# Nanobody substitutions against a Bacilli alpha/beta fold hydrolase

The target is an alpha/beta fold hydrolase from Bacilli, possibly a single domain of the protein.

Target sequence: MRESETYIHAPNKSIRTANGITYVYRELGEKIGIPIVFFTHLSANLDNWDPRIIDGIAKQHWVITFDNTGVGLSSGQVPGTIKEMAEDAIDFIKALGFKQIDILSFSMGGMIAQELLELEPTLIRKVILTGTGPRGGKGIENVTKISNQDLVRAIFTLKDVKTYLLFTRTSNGKKKAKEFLARIKERKQNRDKMISLKGYLTQLKAINRWGKSTPADL

Starting nanobody (VHH), numbered sequentially along the chain: QVQLVESGGGSVQAGGSLRLSCAASGQTFRLRAMGWFRQAPGKEREGVAALIIANDYTYYADSVKGRFTVSLDNAKNTVYLQMNSLKPEDTALYYCAAAREFYEDLLDPSYYQYWGQGTQVTVSA

Structure prediction before any mutation:
Amino acid sequence: MRESETYIHAPNKSIRTANGITYVYRELGEKIGIPIVFFTHLSANLDNWDPRIIDGIAKQHWVITFDNTGVGLSSGQVPGTIKEMAEDAIDFIKALGFKQIDILSFSMGGMIAQELLELEPTLIRKVILTGTGPRGGKGIENVTKISNQDLVRAIFTLKDVKTYLLFTRTSNGKKKAKEFLARIKERKQNRDKMISLKGYLTQLKAINRWGKSTPADL
Amino acid sequence: QVQLVESGGGSVQAGGSLRLSCAASGQTFRLRAMGWFRQAPGKEREGVAALIIANDYTYYADSVKGRFTVSLDNAKNTVYLQMNSLKPEDTALYYCAAAREFYEDLLDPSYYQYWGQGTQVTVSA
Repeated sequence: MRESETYIHAPNKSIRTANGITYVYRELGEKIGIPIVFFTHLSANLDNWDPRIIDGIAKQHWVITFDNTGVGLSSGQVPGTIKEMAEDAIDFIKALGFKQIDILSFSMGGMIAQELLELEPTLIRKVILTGTGPRGGKGIENVTKISNQDLVRAIFTLKDVKTYLLFTRTSNGKKKAKEFLARIKERKQNRDKMISLKGYLTQLKAINRWGKSTPADL
Repeated sequence: QVQLVESGGGSVQAGGSLRLSCAASGQTFRLRAMGWFRQAPGKEREGVAALIIANDYTYYADSVKGRFTVSLDNAKNTVYLQMNSLKPEDTALYYCAAAREFYEDLLDPSYYQYWGQGTQVTVSA
């Protein structure tokens, strides 16, 4: 059963997991097969996904977006490590009853996805990583300077991944970033909650710690 | 329609063990979750343990974590509750329940549509 035809109107849904956290999430698209779960970037919440990208992907895929632990309307406190964020995401995915998912990830979300793959390799079918360095890679410690580029990256569908990855930092790219920022403000009712300063700083510390870790054999 | 039949209740000394069984029959293909609930005299029915059928994801009340284990035999449509290190406060009527849909909280009895008649567990000091 379809719940909504567009992301800006998709209802906020919640689920309490066995770890005691209540997650808030949105669903879009036909609920058939394996869903694509979206893992967002530093400081982001449910309202920070480009609704046109979500709508486009949802035409052919089951889409799920959610607030991480301690972010937006989800309960708990932001964990101090990316691994803990991945452990929490595993609980969320399993509480929705999934055996397997695809992941589309952006920046910090890709770090979480990489930890999730190590923890639960059979839970994940496909992963698309955008704007994310490998664990222990150079440039991770400069996340504050990098975070702006994450606002304009998105994936339309798995077959259209290359189209989205071609957005550039030209003057046309700056115009498109401005249009993107306007689109994330189109939802008027039941908006999400901004991350707290403490939550943001905790995420930033977790990202920096992850960037200093020994690279895993993925 | 789904029918649930519990078995395995009884009396045991504190520190002992019991294993409850719940066989499901009927239109069981529609079920998404099964769980165990209990009600002591004068208290509200409370969730004890539950699982999601598709992926075996399990929930436990804080009071039973580490002592109780819920499991599912899909071939027999039977859910089990292994109760170890039993305490007098575990004394209650234990119900098996099943749900076609679950939202929000799997230990909340309001999400369950099918219920067994219950089996008594009595733990003496």

Every statement about binding rests on a predicted interface, so structures and outcomes alike are computed, not measured.

1. The first design carries p.Glu104Gln in the nanobody's CDR3 and is expected to leave affinity about where it starts. Glu104 forms a backbone-to-backbone hydrogen bond with Arg16, in a strand of the target, and Gln104 forms the same bond. Glutamine keeps the size and polarity of glutamate while dropping its charge, which suggests that the negative charge contributes little here. The starting nanobody remains the current lead.

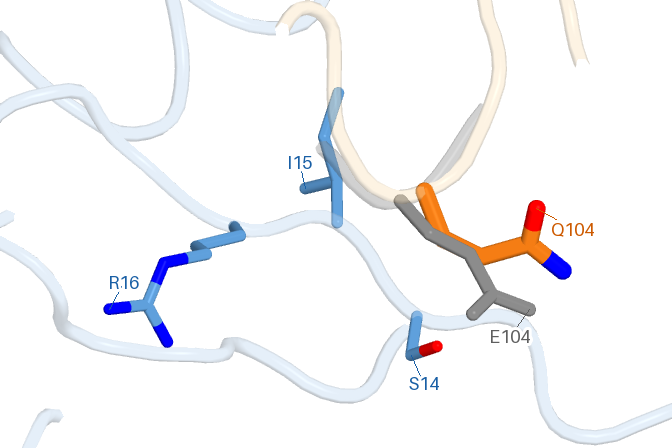
Close-up of p.Glu104Gln, with the old side chain in gray, the new one in orange and target residues Ser14, Ile15 and Arg16 in blue. Throughout, dashed lines are the polar contacts of just the one model drawn; only those that persist from model to model count as bonds in the text.

2. In CDR2, p.Tyr57Lys is expected to reduce affinity sharply. In the current lead, Tyr57 lies against the target's loop residue Ala18 and its helix residues Asp91, Lys94 and Ala95. It also hydrogen bonds to Asp91 and to the Ala18 backbone, so one residue engages two separate stretches of the target. The lysine design has no reliable predicted pose, which leaves its contacts unknown. Lysine could in principle pair with Asp91, but a flexible, charged chain is probably a poor replacement for a broad ring. Tyr57 stays.

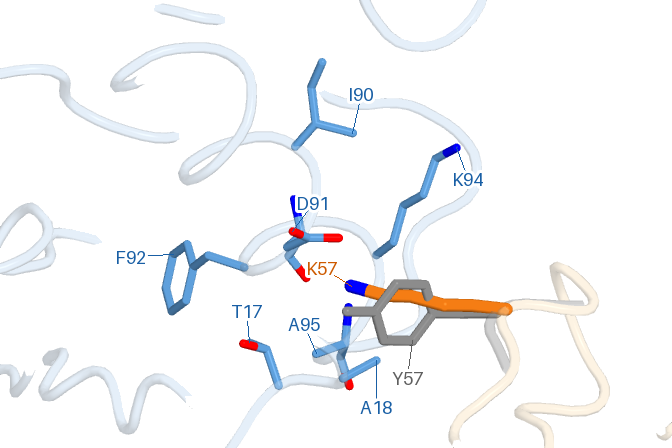
The p.Tyr57Lys variant laid onto the current lead's pose, with target residues including Ala18, Asp91, Lys94 and Ala95.

3. The next design places p.Tyr57Ala at the same CDR2 position, and a large reduction in affinity is expected. The model cannot place this nanobody on the target with confidence. A methyl group can neither span the space between target Ala18 and the helix nor supply the hydrogen bonds of the tyrosine hydroxyl. Because alanine adds no charge or bulk, the result points to the loss of the tyrosine itself as the problem. The current lead is unchanged.

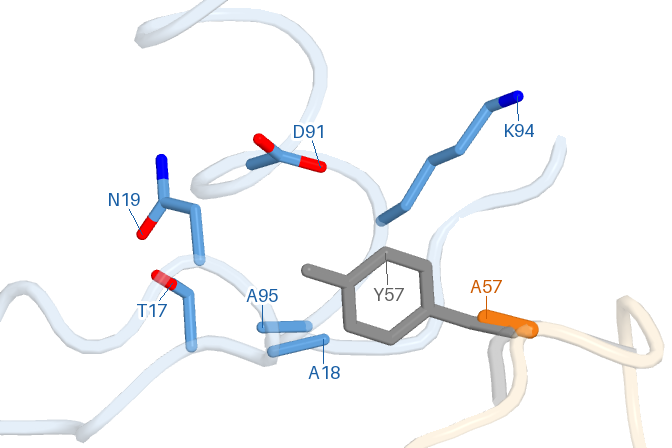
The p.Tyr57Ala variant overlaid on the current lead's pose, near target Ala18, Asp91, Lys94 and Ala95.

4. Substitution p.Asn55Asp, also in CDR2, is expected to reduce affinity greatly. Asn55 sits where the target's helix gives way to a loop, hydrogen bonding to the backbone of Lys94 and Phe98 and resting against Gly97. No dependable pose emerges with aspartate. The two side chains have nearly the same shape, but aspartate lacks the amide NH2 that can donate hydrogen bonds. The end of a helix typically exposes backbone carbonyls, which would welcome a donor and repel a carboxylate. Asn55 is retained.

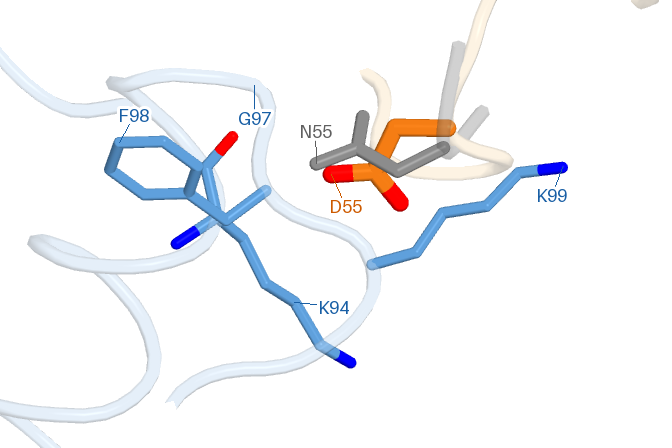
The p.Asn55Asp variant placed on the current lead's pose, with target Lys94, Gly97, Phe98 and Lys99.

5. With p.Tyr57Glu in CDR2, affinity is expected to fall far below that of the current lead. The prediction settles on no convincing complex. Glutamate lacks the ring that covers target Ala18, Lys94 and Ala95, and it would bring a negative charge near Asp91, the tyrosine's hydrogen-bond partner. Positive, small and negative replacements all fare badly, so the likeliest common cause is the loss of the ring and its hydroxyl. The substitution is dropped.

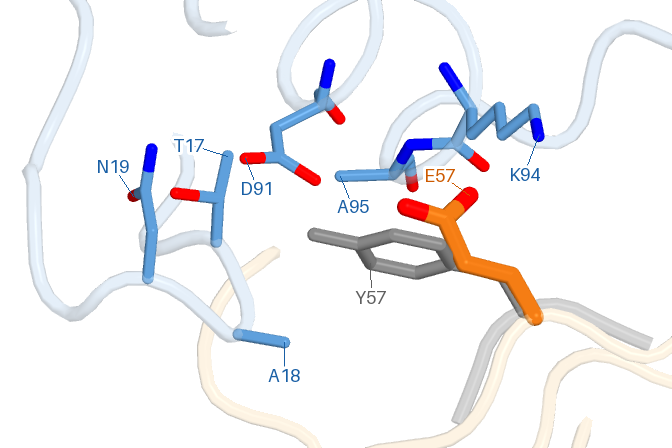
The p.Tyr57Glu variant superimposed on the current lead's pose, beside target Ala18, Asp91, Lys94 and Ala95.

6. For p.Asp105Glu in CDR3, no appreciable change in affinity is expected. Asp105 forms a salt bridge with target Arg16, and Glu105 preserves it despite being one methylene longer. The long, flexible arginine side chain can plausibly accommodate either reach. With no clear gain, the current lead keeps Asp105.

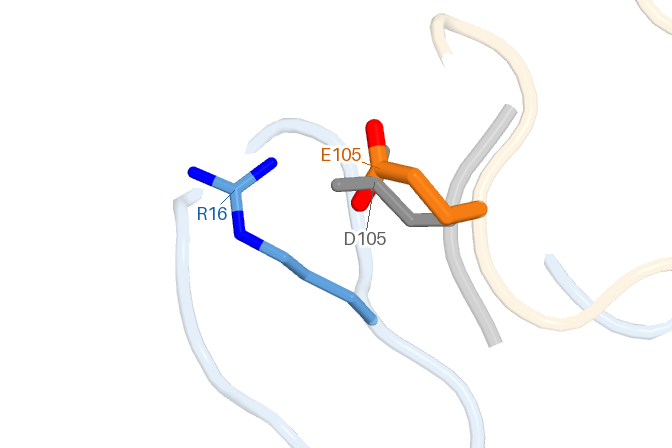
Close-up of p.Asp105Glu with target Arg16.

7. The design with p.Ile52Val in CDR2 is expected to enhance affinity. Ile52 rests against target Ala95 and Gly97 at the end of the helix, whereas Val52 only grazes Lys94, Ala95 and Gly97. Lighter contact does not by itself explain a gain. One possibility is that valine, still hydrophobic and branched but one carbon smaller, lets the neighboring CDR2 residues settle more comfortably on the target. This design becomes the current lead, and Val52 is carried forward.

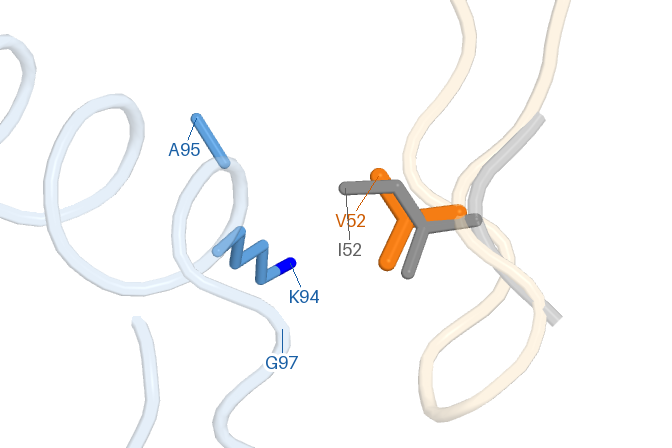
Close-up of p.Ile52Val with target Lys94, Ala95 and Gly97.

8. Applied this time alongside Val52, p.Asn55Asp is again expected to reduce affinity severely. In the current lead, Asn55 hydrogen bonds to the backbone of target Lys94 and Phe98 and lies against Lys94 and Gly97. The aspartate design once more lacks a trustworthy pose. The same outcome with either isoleucine or valine at binder position 52 supports the idea that this site needs the amide's hydrogen-bond donor. The current lead stands.

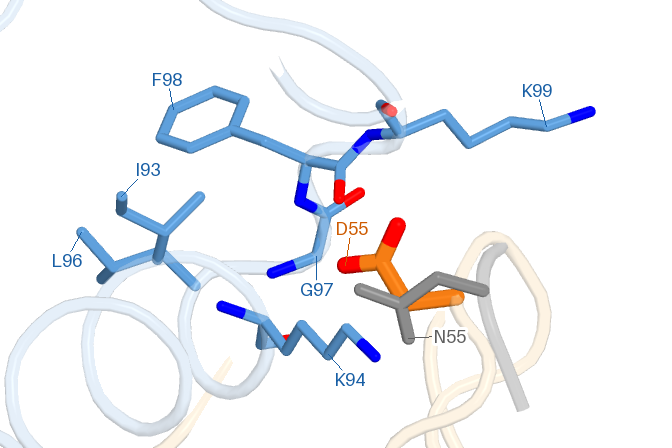
The p.Asn55Asp variant laid onto the pose of the Val52 design, with target residues including Lys94, Leu96, Gly97 and Phe98.

9. In CDR3, p.Glu104Trp is expected to bring a steep reduction in affinity. Glu104 holds target Arg16 through a main-chain hydrogen bond, which tryptophan could in principle also make, yet the design has no well-defined binding mode. That contact alone therefore does not account for the loss. A large, mostly nonpolar side chain may fit poorly beside the target strand, or it may change the shape of CDR3. Glu104 is kept.

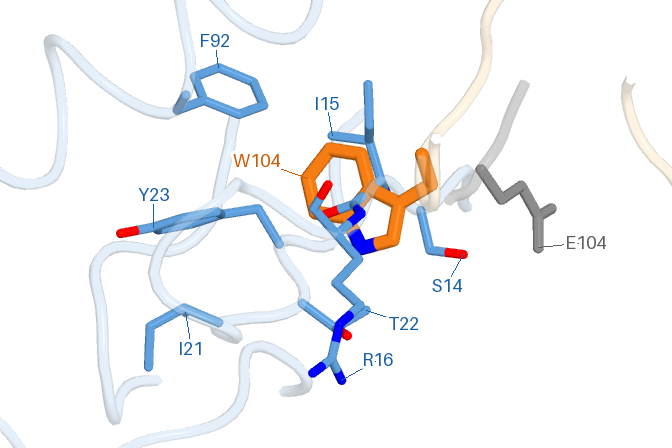
The p.Glu104Trp variant overlaid on the current lead's pose, with target residues including Ser14, Ile15, Arg16 and Tyr23.

10. Affinity is expected to stay about level with p.Tyr59Phe in CDR2. Tyr59 lies along target Arg16, Thr17 and Ala18 and hydrogen bonds to the Arg16 backbone. Phe59, lacking the hydroxyl, loses its contacts with Arg16 but still covers Thr17 and Ala18. The ring thus appears to matter more than the hydrogen bond, although no nonaromatic residue tests this. The current lead retains Tyr59.

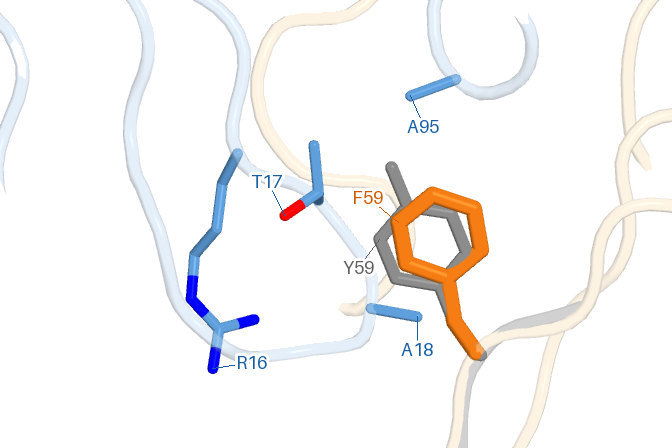
Close-up of p.Tyr59Phe with target Arg16, Thr17, Ala18 and Ala95.

11. The CDR2 substitution p.Val52Thr is expected to reduce affinity by a wide margin. Val52 makes only glancing contact with target Lys94, Ala95 and Gly97, but with threonine the nanobody can no longer be placed reliably. Threonine has almost the shape of valine, with a hydroxyl in place of one methyl group. Since isoleucine and valine both support a complex, the position probably needs to be nonpolar, perhaps because a hydroxyl would be shielded from water without finding a partner. Val52 stays.

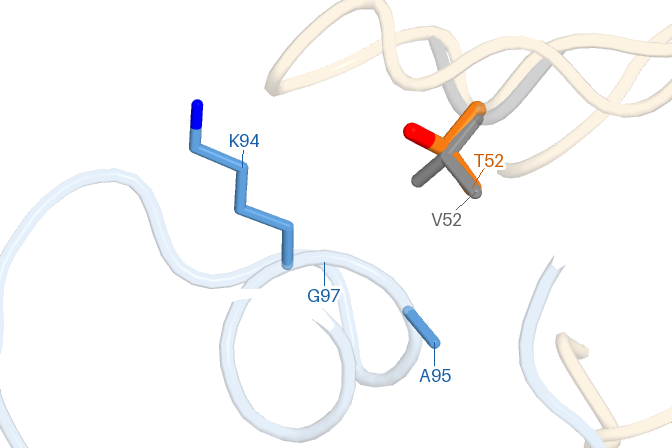
The p.Val52Thr variant placed on the current lead's pose, next to target Lys94, Ala95 and Gly97.

12. With p.Asn55Arg in CDR2, the expected result is a major reduction in affinity. Asparagine's hydrogen bonds to the backbone of target Lys94 and Phe98 give way to a complex too uncertain to interpret. Arginine can donate hydrogen bonds, but it is much longer and carries a charge. Taken with the aspartate designs, this suggests that the end of the helix calls for a compact, neutral donor. The substitution is not carried forward.

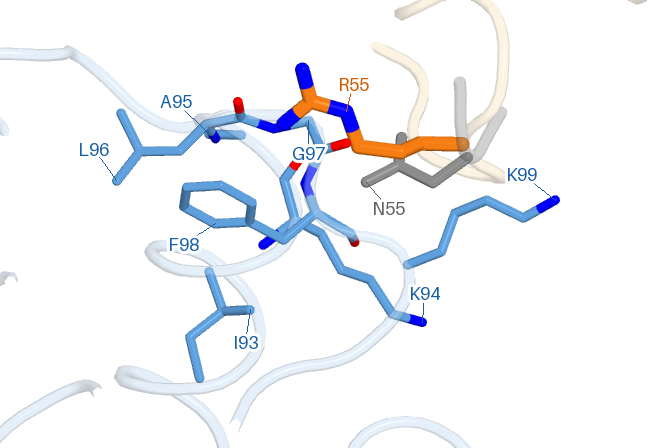
The p.Asn55Arg variant superimposed on the current lead's pose, with target residues Ile93 through Lys99.

13. The design carrying p.Glu104Leu in CDR3 is expected to have greatly reduced affinity. It yields no credible pose, so the fate of the backbone bond between Glu104 and target Arg16 is unknown. Leucine is far smaller than tryptophan, which makes bulk alone an unlikely explanation for both losses. Glutamate and glutamine are both polar and flexible, and those properties may help the loop present its backbone to the target strand. The current lead is unchanged.

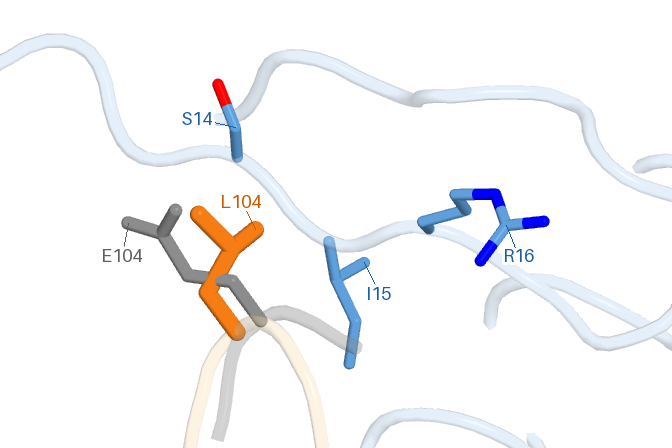
The p.Glu104Leu variant laid onto the current lead's pose, beside target Ser14, Ile15 and Arg16.

14. In CDR1, p.Arg32Lys is expected to enhance affinity. Arg32 hydrogen bonds to the backbone of target Leu96 at the end of the helix, while Lys32 makes no persistent contact with the target. The contacts do not explain the improvement. Lysine keeps the positive charge with a smaller end group and might leave nearby loops more room, but that is conjecture. This design becomes the current lead.

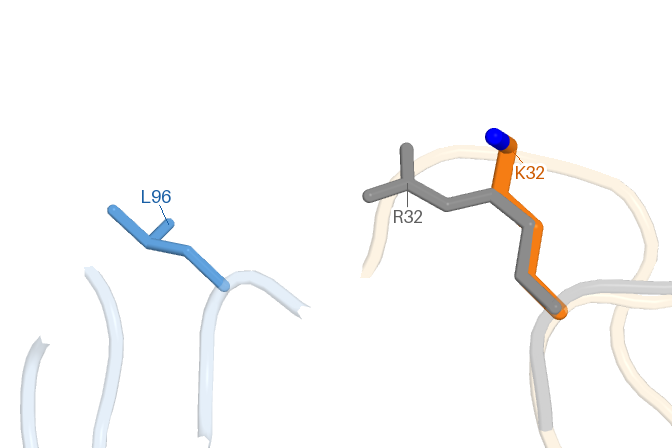
Close-up of p.Arg32Lys with target Leu96.

The best design overall combines p.Ile52Val and p.Arg32Lys, which together are expected to enhance affinity greatly over the starting nanobody.

Final sequence: QVQLVESGGGSVQAGGSLRLSCAASGQTFRLKAMGWFRQAPGKEREGVAALVIANDYTYYADSVKGRFTVSLDNAKNTVYLQMNSLKPEDTALYYCAAAREFYEDLLDPSYYQYWGQGTQVTVSA

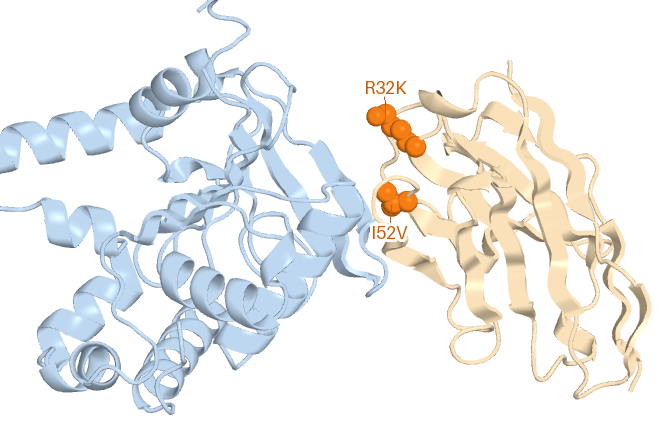
The whole final complex, with the target in pale blue, the nanobody in pale orange and the substituted side chains Lys32 and Val52 as orange spheres.

In the confidently predicted final complex, the nanobody grips two parts of the target: the strand and loop from Ile15 to Ala18, and the helix and loop from Asp91 to Phe98. Binder Asn55, Tyr57 and Tyr59 carry the CDR2 side of the interface. In CDR3, Tyr103 lies against target Ile15 and hydrogen bonds to the Ala95 backbone, and Glu104 keeps its backbone bond with target Arg16. Binder Asp105 rests against Arg16, where the starting design shows a salt bridge.

The predictions favor a binder with asparagine at position 55 to meet the backbone at the helix end, and tyrosine at 57 to link target Ala18 with the helix. They also favor a small hydrophobic residue at 52, with valine ahead of isoleucine, and lysine over arginine at 32, although neither gain comes with closer contact. There is latitude for tyrosine or phenylalanine at 59, glutamate or glutamine at 104, and either acidic residue at 105. They disfavor aspartate or arginine at 55, lysine, alanine or glutamate at 57, polar threonine at 52, and hydrophobic leucine or tryptophan at 104.